# Side-chain changes in a minibinder against a Capsicum replication factor A C-terminal domain-containing protein

The target was the replication factor A C-terminal domain-containing protein from Capsicum.

Target sequence: MTVFILARNPRRYRKNPSLSQSIAFKSRLNAACASNYERLSQTSSQQCYSITDELAKGIVPFKYINDLIVCTEEASYWIAAKTVCFDLDHGWSYMACNKCIIKVEKDGNSFFCPKCNSEAKVVHRYRLQVRVMDGTGLITLLLWNSEVVQLIGKTAKELKEGLIDDDECSYPSELDDIVEKKLMFKVLVKESNIYKQDEVYKVLKFADDESLSRNIVILH

Starting binder sequence: VRFDRRRDYAILLRRLYRELRTLRRLRKRGGISRRTFHRIIHELVDLILDFQRSFSSERYRRRRQRFR

Co-folded model of the target and the binder:
């Protein structure tokens, strides 16, 4: 599998990384990101950093998965990984209050939002666990509504309305568009990951930049 | 006996990547159903996670002792 990743950029095949290789990697990343930073998700918020700025300035460091899973302190990290499948044990969507977005449960013939303390109008929202690999390990990432909408371009309601119920594979085929995508993910390491060995990591944001992904896969 | 070598873990991951690539080709060519594909992938991933838990627990303990 390491050879598979390196085969996409054969000039980048290296077995013994060094400090000079780490510096060269950062330099190549900066050059690639300078031309592509506009493809990253943008916000109107002040003090938002681009993926280039976060990596180049060391604000949010990069980690391989085998180093992420042994972290002992809460922090955020960038990873580069490919989605291989889903974890659907908890489904892929939920019903939320349309005002406060909190999960609501059916109460008789209606829904009640405990935060609004009232009967809720509901909306379908994504909650999707994806399993990703980078050649050093495998983790599960938790994607929420905004991430999944950005990835597939459809709302959870649209997928629910189009769903034909299969027996054991009862998820919409549109989610398969995520599989095999090589992405950069900003992941959060929480106390549950550290102390309870929770293998599910929350995604804070992601980037779909093939040149960035191509330049990161080197150290195996 | 347990796996306590990073080389053994890397070999298993390399094999998992090869198996996933084969299954993806079969899925794209219609050689297996969506249901069969998901069942096999889930089993492979569960095996890798079990192996990974053993190695990550070992490395985690070593890092915590280093801070003492």
């Amino acid at each position: 599998m390491t050879v598979f990743i390196l085969a996409r950029n054969p000039r980048r095949y290296r077995k013994n990384p060094s400090l000079s290789q780490s510096i060269a990697f950062k330099s190549r990343l900066n050059a690639a990101c300078a031309s592509n930073y506009e493809r990253l998700s943008q916000t109107s918020s002040q003090q938002c950093y681009s993926i280039t700025d976060e990596l180049a300035k060391g604000i949010v460091p990069f980690k391989y998965i085998n180093d992420l899973i042994v972290c002992t302190e809460e922090a955020s990290y960038w990873i580069a990984a490919k989605t291989v499948c889903f974890d659907l044990d908890h489904g892929w969507s939920y019903m939320a209050c349309n005002k406060c977005i909190i999960k609501v449960e059916k109460d008789g013939n209606s829904f009640f939002c405990p935060k609004c303390n009232s009967e809720a109008k509901v909306v379908h929202r994504y909650r999707l666990q994806v399993r990703v690999m980078d050649g050093t390990g495998l983790i599960t990432l938790l994607l929420w509504n905004s991430e999944v909408v950005q990835l597939i371009g459809k709302t959870a309601k649209e997928l629910k309305e189009g769903l034909i119920d299969d027996d054991e594979c009862s998820y919409p085929s549109e989610l398969d568009d995520i599989v095999e995508k090589k992405l950069m993910f900003k992941v959060l390491v929480k106390e549950s990951n550290i102390y309870k060995q929770d293998e599910v990591y929350k995604v804070l944001k992601f980037a779909d930049d093939e040149s960035l992904s191509r330049n990161i896969v080197i150290l195996h | 006996v347990r796996f306590d070598r990073r080389r053994d873990y890397a070999i298993l991951l390399r094999r998992l990547y090869r198996e996933l690539r084969t299954l993806r080709r079969l899925r794209k060519r219609g050689g297996i159903s969506r249901r069969t594909f998901h069942r096999i992938i889930h089993e492979l991933v569960d095996l890798i996670l079990d192996f990974q838990r053993s190695f990550s627990s070992e490395r985690y303990r070593r890092r915590r002792q280093r801070f003492r």

All structures, and all effects of changes on binding, were computed rather than measured.

## The Glu180 edge and Tyr171 loop of the target

Step 1 introduced R24L and K28R in binder helix 1. Arg24 had packed against target Val179 and formed a salt bridge with target Glu180, while Lys28 had no steady contact. With these changes, the modelled complex seemed more tightly bound, and the variant became the parent sequence. Leu24 rested on target Glu180 and Arg28 took over the salt bridge, despite lying near target Lys82. Binder Arg27 also reached target Val179. Sharing packing and charge pairing between neighbours may have suited this edge.

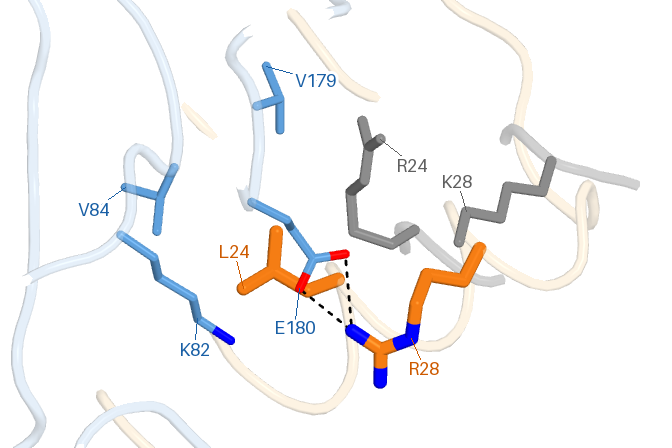
R24L and K28R near target Lys82, Val179 and Glu180, with old side chains gray, new ones orange and target residues blue. The close-ups each come from a single predicted structure, whose polar contacts are dashed; a bond that most other predictions lack is treated as absent in the text.

Step 2 made R34Y, F37R and S56L in helix 2. Arg34 had lain along the target's Tyr171 loop, bonding to its backbone and pairing with target Asp176; Phe37 had grazed target Val84, and Ser56 had touched target Ile69. All told, the variant was predicted to bind more weakly. Tyr34 hydrogen-bonded to target Asp176, Arg37 paired with target Glu180, and Leu56 kept its contact. The binder shifted, however, and its Arg27 and Arg28 lost packing, perhaps outweighing the new salt bridge.

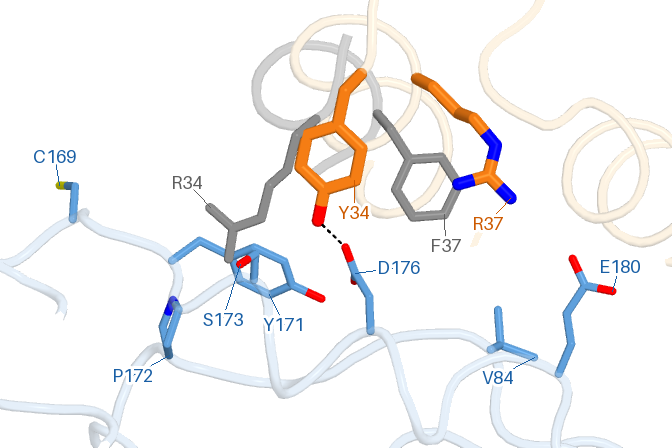
R34Y and F37R with target Val84, Tyr171, Asp176 and Glu180.

Step 3 combined R27Y, R34W and D46Y. Arg27, Arg34 and Asp46 had formed salt bridges with target Glu180, Asp176 and Arg131, respectively. This binder was expected to bind about as avidly as the parent sequence, which was retained. It adopted a different pose, with Tyr27 and Trp34 lacking steady partners and Tyr46 brushing target Pro10. These contacts did not explain the even result.

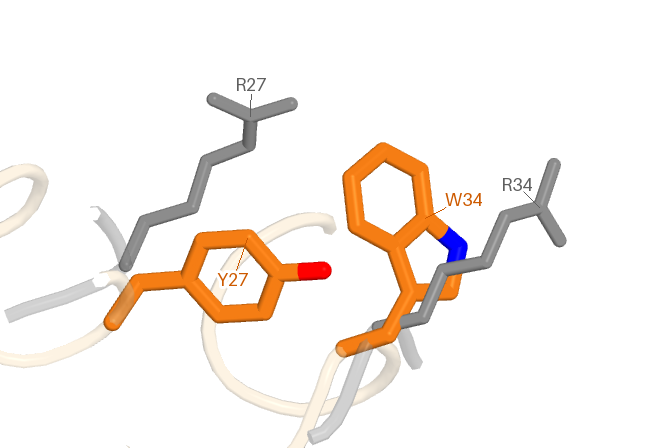
R34W and R27Y, with the old binder laid onto the new pose and no target residue close enough to draw.

Step 4 tested L24F, R27E and R34K. Leu24 and Arg27 had engaged target Glu180, and Arg34 the target's Tyr171 loop and Asp176. The prediction was that these changes greatly weakened binding. In a shifted pose, Phe24 covered target Val84, Val179 and Glu180, but Glu27 had no steady contact and Lys34 kept only its salt bridge. A carboxylate at position 27 may have been repelled by this acidic edge.

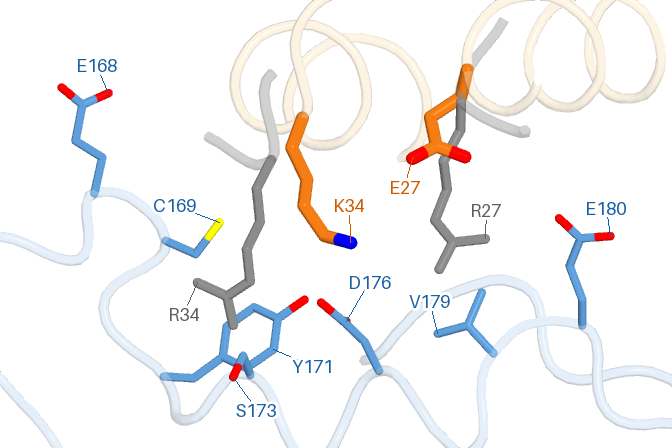
R34K and R27E with target Tyr171, Asp176, Val179 and Glu180.

## The central strands and their flanks

Step 5 brought V45T, S56G and R59Q into helix 2. Val45 had packed on target Cys85, Arg131 and Leu138, Ser56 had met target Ile69, and Arg59 had paired with target Asp67. Against the parent sequence, the computed outcome was roughly flat, and nothing was carried forward. The pose shifted, and Gly56 and Gln59 had no steady contacts. Thr45, similar in shape to valine, kept most of the packing and hydrogen-bonded to target Arg131, possibly offsetting those losses.

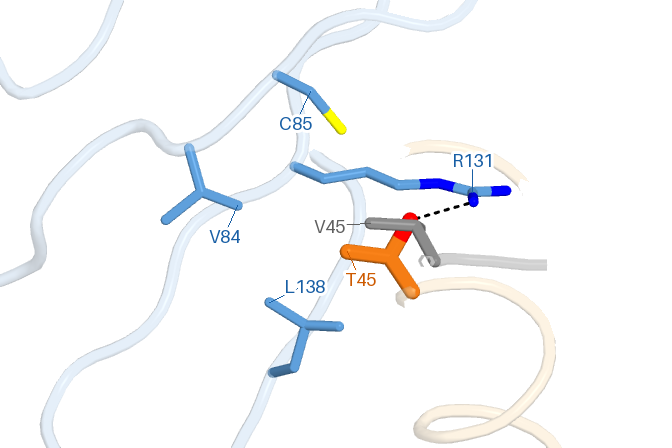
V45T with target Val84, Cys85, Arg131 and Leu138.

Step 6 applied Y17T and R28Y to helix 1. Tyr17 had packed on target Met133 and bonded to the backbone of target Gly137 and Leu138; Arg28 had paired with target Glu180. The predicted outcome was a loss of affinity. The binder shifted, Thr17 only grazed target Met133, and Tyr28 found no steady partner. Threonine was probably too short to reach the backbone, and tyrosine could not supply arginine's charge.

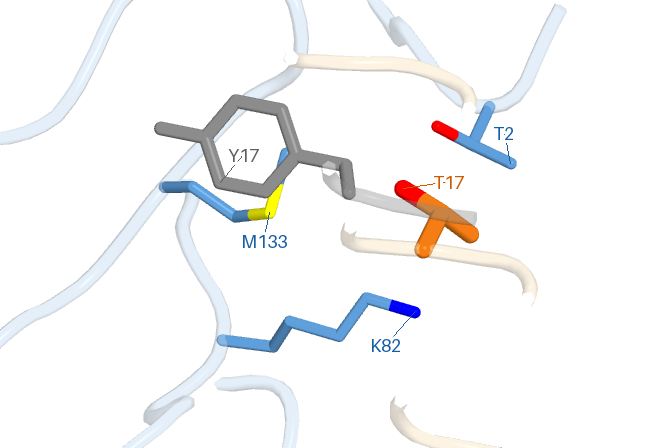
Y17T with target Thr2, Lys82 and Met133, the old binder laid onto the new pose.

Step 7 comprised R34K, H38N and Q52E. Arg34 and His38 had both contacted target Tyr171, while Gln52 had touched target Ile69 and bonded to the backbone of target Leu138. The modelled complex seemed far more loosely bound. No reliable pose emerged, so new contacts could not be assigned. Lysine lacks arginine's broad hydrogen-bonding group and glutamate lacks glutamine's amide donor, either of which might have mattered.

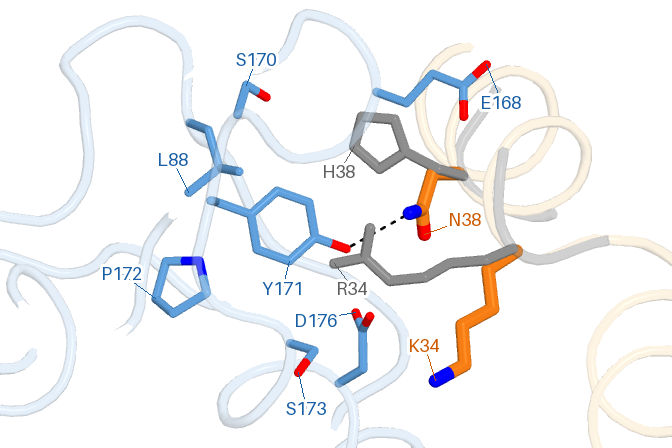
R34K and H38N with target Leu88, Tyr171, Ser173 and Asp176.

Step 8 made Y17L, R59A and R63M. Tyr17 had bonded to the target backbone at Gly137 and Leu138, Arg59 at Asn66, and Arg63 at Val70; Arg59 had also paired with target Asp67. Overall, the variant was predicted to bind more weakly. The binder lay in another pose, with none of the new residues in steady contact. Removing hydrogen-bonding side chains from both helices may have undermined the original arrangement.

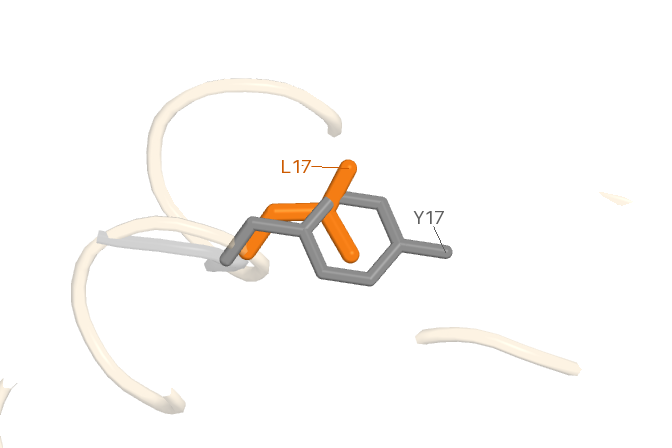
Y17L, with the old binder laid onto the new pose and no target residue near enough to draw.

## The target's Lys82–Cys85 strand and Tyr171 loop

Step 9 introduced R21E, H38N and F55Y. Arg21 had touched target His220 and His38 had packed on target Tyr171, while Phe55 had no steady partner. This binder was expected to bind more avidly than the parent sequence, and replaced it. Glu21 formed a salt bridge with target Lys82, and Asn38 packed on target Cys169 and hydrogen-bonded to target Tyr171. Tyr55 remained free. The new polar contacts plausibly contributed, though neither was tested alone. H38N had also appeared in step 7, so its companions evidently mattered.

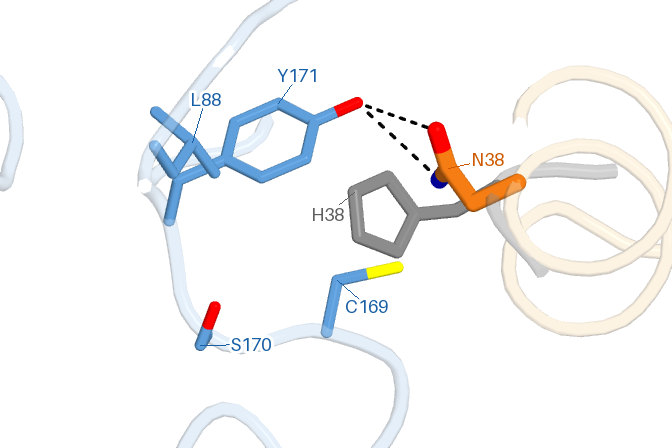
H38N with target Leu88, Cys169, Ser170 and Tyr171.

Step 10 combined L20I, R35W and R53E. Leu20 had packed on target Val84 and Met133, Arg35 had touched target Glu168, and Arg53 had paired with target Glu199. The prediction was that binding stayed about the same, and the parent sequence was kept. After a shift in pose, Ile20 held the same hydrophobic patch, whereas Trp35 and Glu53 made only glancing contacts. The salt bridge from position 53 thus appeared dispensable.

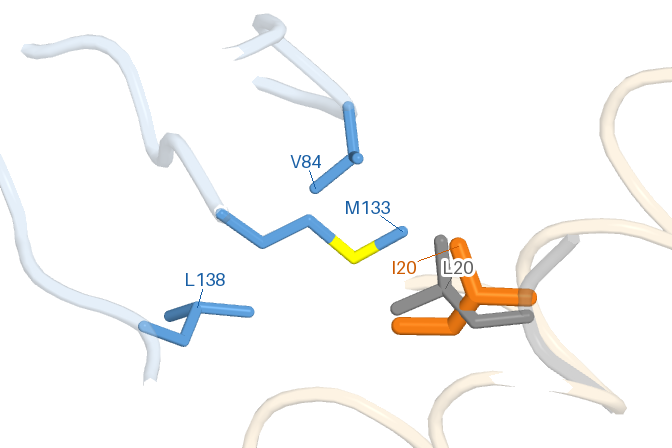
L20I with target Val84, Met133 and Leu138, the old binder laid onto the new pose.

Step 11 tested R27W, R34G and S56T. Arg27 had touched target Val179 and the backbone of target Asp176. Arg34 had spanned the target's Tyr171 loop, pairing with its flanking Asp166 and Asp176, and Ser56 had met target Ile69. The computed outcome was negative for binding. Trp27 and Thr56 still packed on those partners, but Gly34 scarcely reached the target, and binder Asn38 lost its hydrogen bond as the pose shifted. A looser hold on the loop may have contributed.

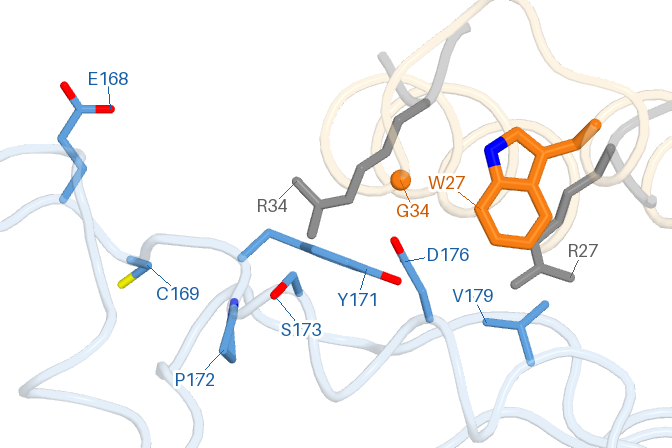
R34G and R27W with target Cys169, Tyr171, Asp176 and Val179.

Step 12 paired R27D with V45H. Arg27 had contacted target Asp176 and Val179, and Val45 had sat against target Cys85, Arg131 and Leu138. The predicted outcome was a large loss of affinity. The binder could not be placed with confidence. As in step 4, an acid at position 27 may have been repelled, and histidine may have crowded a site that accepted valine or threonine.

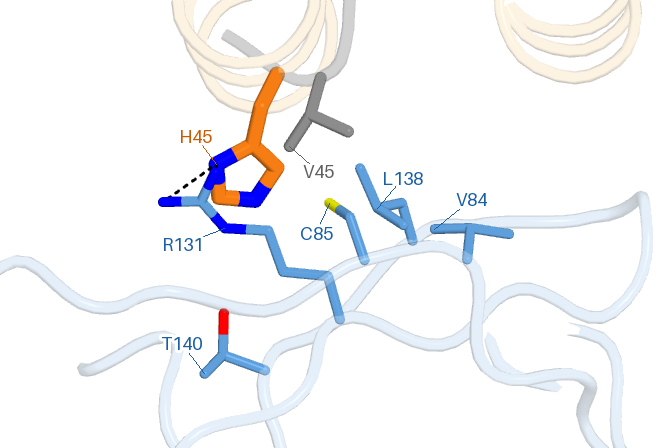
V45H with target Cys85, Arg131, Leu138 and Thr140.

Step 13 made E21L, R28M and H42Y. Glu21 and Arg28 had paired with target Lys82 and Glu180, respectively, and His42 had contacted target Cys85 and the backbone of target Phe86. The modelled complex seemed more loosely bound. The binder took a different pose in which none of the replacements had a steady contact. The lost charge pairs may have helped to position helix 1.

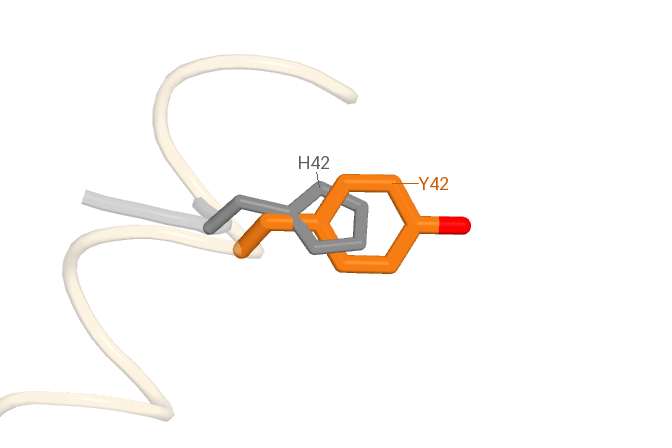
H42Y, with the old binder laid onto the new pose and no target residue within drawing range.

Step 14 comprised L20V, R34L and Y60F. Leu20 had covered target Val84 and Met133, Arg34 the target's Tyr171 loop, and Tyr60 target Val70 and Thr72. All told, the variant was predicted to bind much like the parent sequence, and was not adopted. Val20 kept its packing, but Leu34 and Phe60 touched the target only lightly. The contacts did not explain this tolerance, which suggested that Arg34 was not essential.

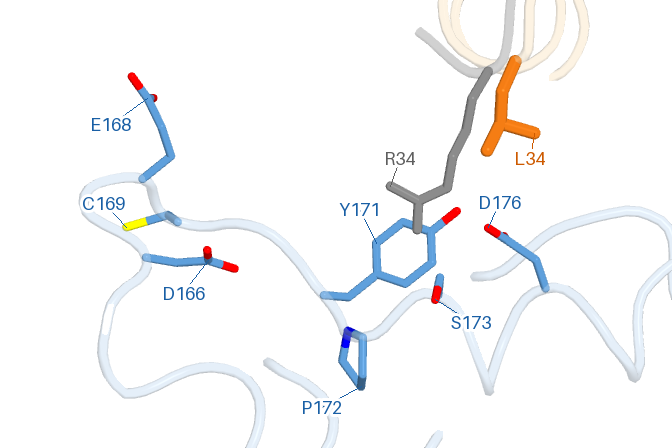
R34L with target Asp166, Cys169, Tyr171 and Asp176.

Step 15 applied L20W, R34F and Q52L. Leu20 had again covered target Val84 and Met133, Arg34 had held the target's Tyr171 loop, and Gln52 had bonded to the backbone of target Leu138. This binder was expected to bind about as avidly as the parent sequence, which stayed in place. In a different pose, Trp20 met target Val84, Val179 and Glu180, Phe34 met target Phe86, Tyr171 and Leu175, and Leu52 touched target Ile69. Hydrophobic packing may have compensated for the lost polar bonds.

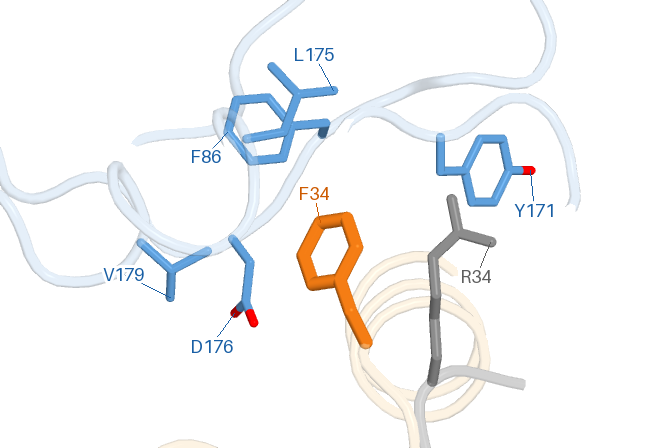
R34F with target Phe86, Tyr171, Leu175 and Asp176, the old binder laid onto the new pose.

## The target's Asp67–Val70 segment and adjoining surfaces

Step 16 introduced L24I, R35I and R59E. Leu24 had touched target Glu180 and Arg35 target Glu168, while Arg59 had paired with target Asp67. The prediction was that these changes weakened binding. Both isoleucines retained their packing, but Glu59 merely brushed target Val70, and binder Arg27 lost its contacts as the pose shifted. Since neutral glutamine had been tolerated in step 5, repulsion from target Asp67 may have mattered more than the missing salt bridge.

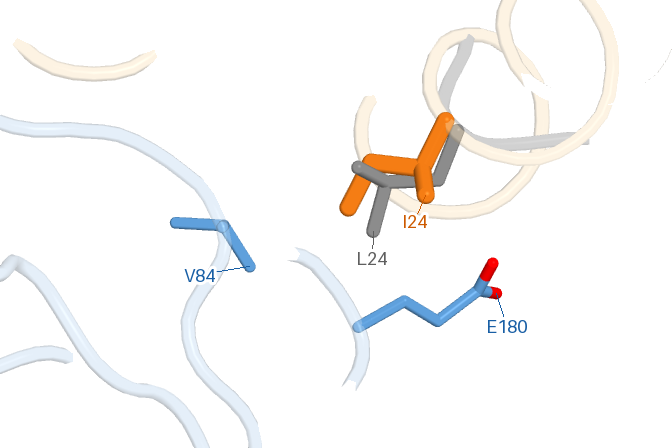
L24I with target Val84 and Glu180, the old binder laid onto the new pose.

Step 17 combined E21W, N38Y and L49E. Glu21 had paired with target Lys82, Asn38 had bonded to target Tyr171, and Leu49 had packed on target Leu138. Against the parent sequence, the computed outcome was negative. The binder settled differently, with Trp21 free, Tyr38 on target Phe4 and Glu49 paired with target Arg8. Losing the polar pairings and placing a charge against target Leu138 probably disfavored the earlier pose.

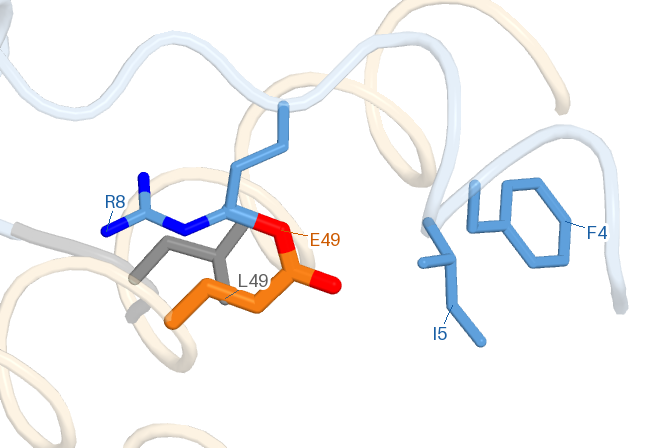
L49E with target Phe4, Ile5 and Arg8, the old binder laid onto the new pose.

Step 18 made L49F, S56V and Y60R in helix 2. Leu49 had touched target Leu138, Ser56 target Ile69, and Tyr60 target Val70 and Thr72. The predicted outcome was a gain of affinity, and the changes were kept. In a shifted pose, Phe49 spread across target Arg131, Leu138, Ile139 and Glu199, and Val56 met target Ile69, Val70 and Gln197. Arg60 bonded to the backbone of target Cys71 and Ile194. Broader packing and these bonds probably outweighed the contacts lost around target Cys85.

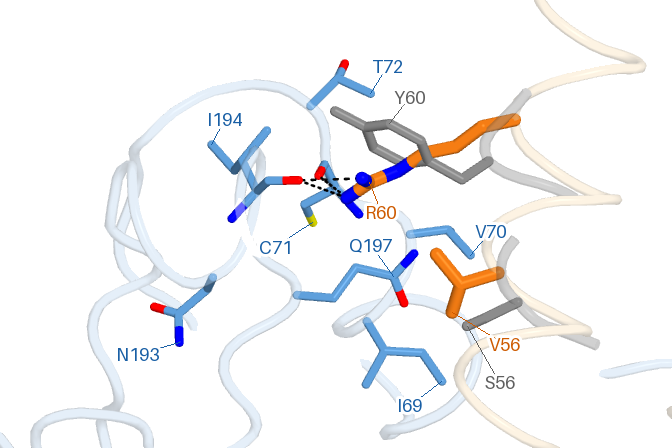
Y60R and S56V with target Ile69, Val70, Cys71, Ile194 and Gln197.

## The complete interface

The best design overall carried the changes from steps 1, 9 and 18. It was predicted to bind far better than the starting binder, with a confidently modelled interface.

Final binder sequence: VRFDRRRDYAILLRRLYRELETLLRLRRRGGISRRTFNRIIHELVDLIFDFQRSYVSERRRRRRQRFR

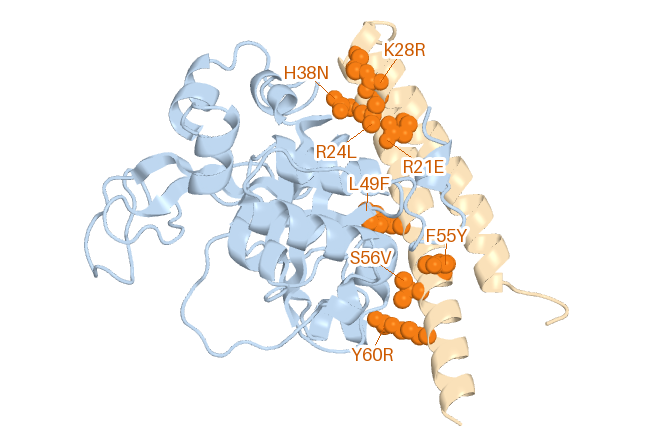
The final complex, with the target pale blue, the binder pale orange and side chains differing from the start as orange spheres.

Because changes always came in groups, preferences at single positions remained inferences. At the centre, the predictions favored hydrophobic binder residues: an aliphatic side chain at position 20 on target Val84 and Met133, and a compact residue at 45 with Ile48 and Phe49 around target Leu138. Val56 extended this packing to target Ile69 and Val70.

Around that core, they favored matched charges and hydrogen bonds. In binder helix 1, these were Tyr17 reaching the target backbone at Thr136, Glu21 facing target Lys82, and Arg27 and Arg28, beside Leu24, facing the target's acidic Asp176–Glu180 edge. In helix 2, Arg34 and Asn38 held the target's Tyr171 loop, Gln52 and Arg60 bonded to target backbone, and Arg59 paired with target Asp67. Some variants lacking Arg34, Gln52 or Arg59 nevertheless held level.

The predictions disfavored variants with acidic residues at binder positions 27, 49, 52 or 59, lysine or glycine at 34, or histidine at 45, as well as every variant that gave up Tyr17, Glu21 or Arg28.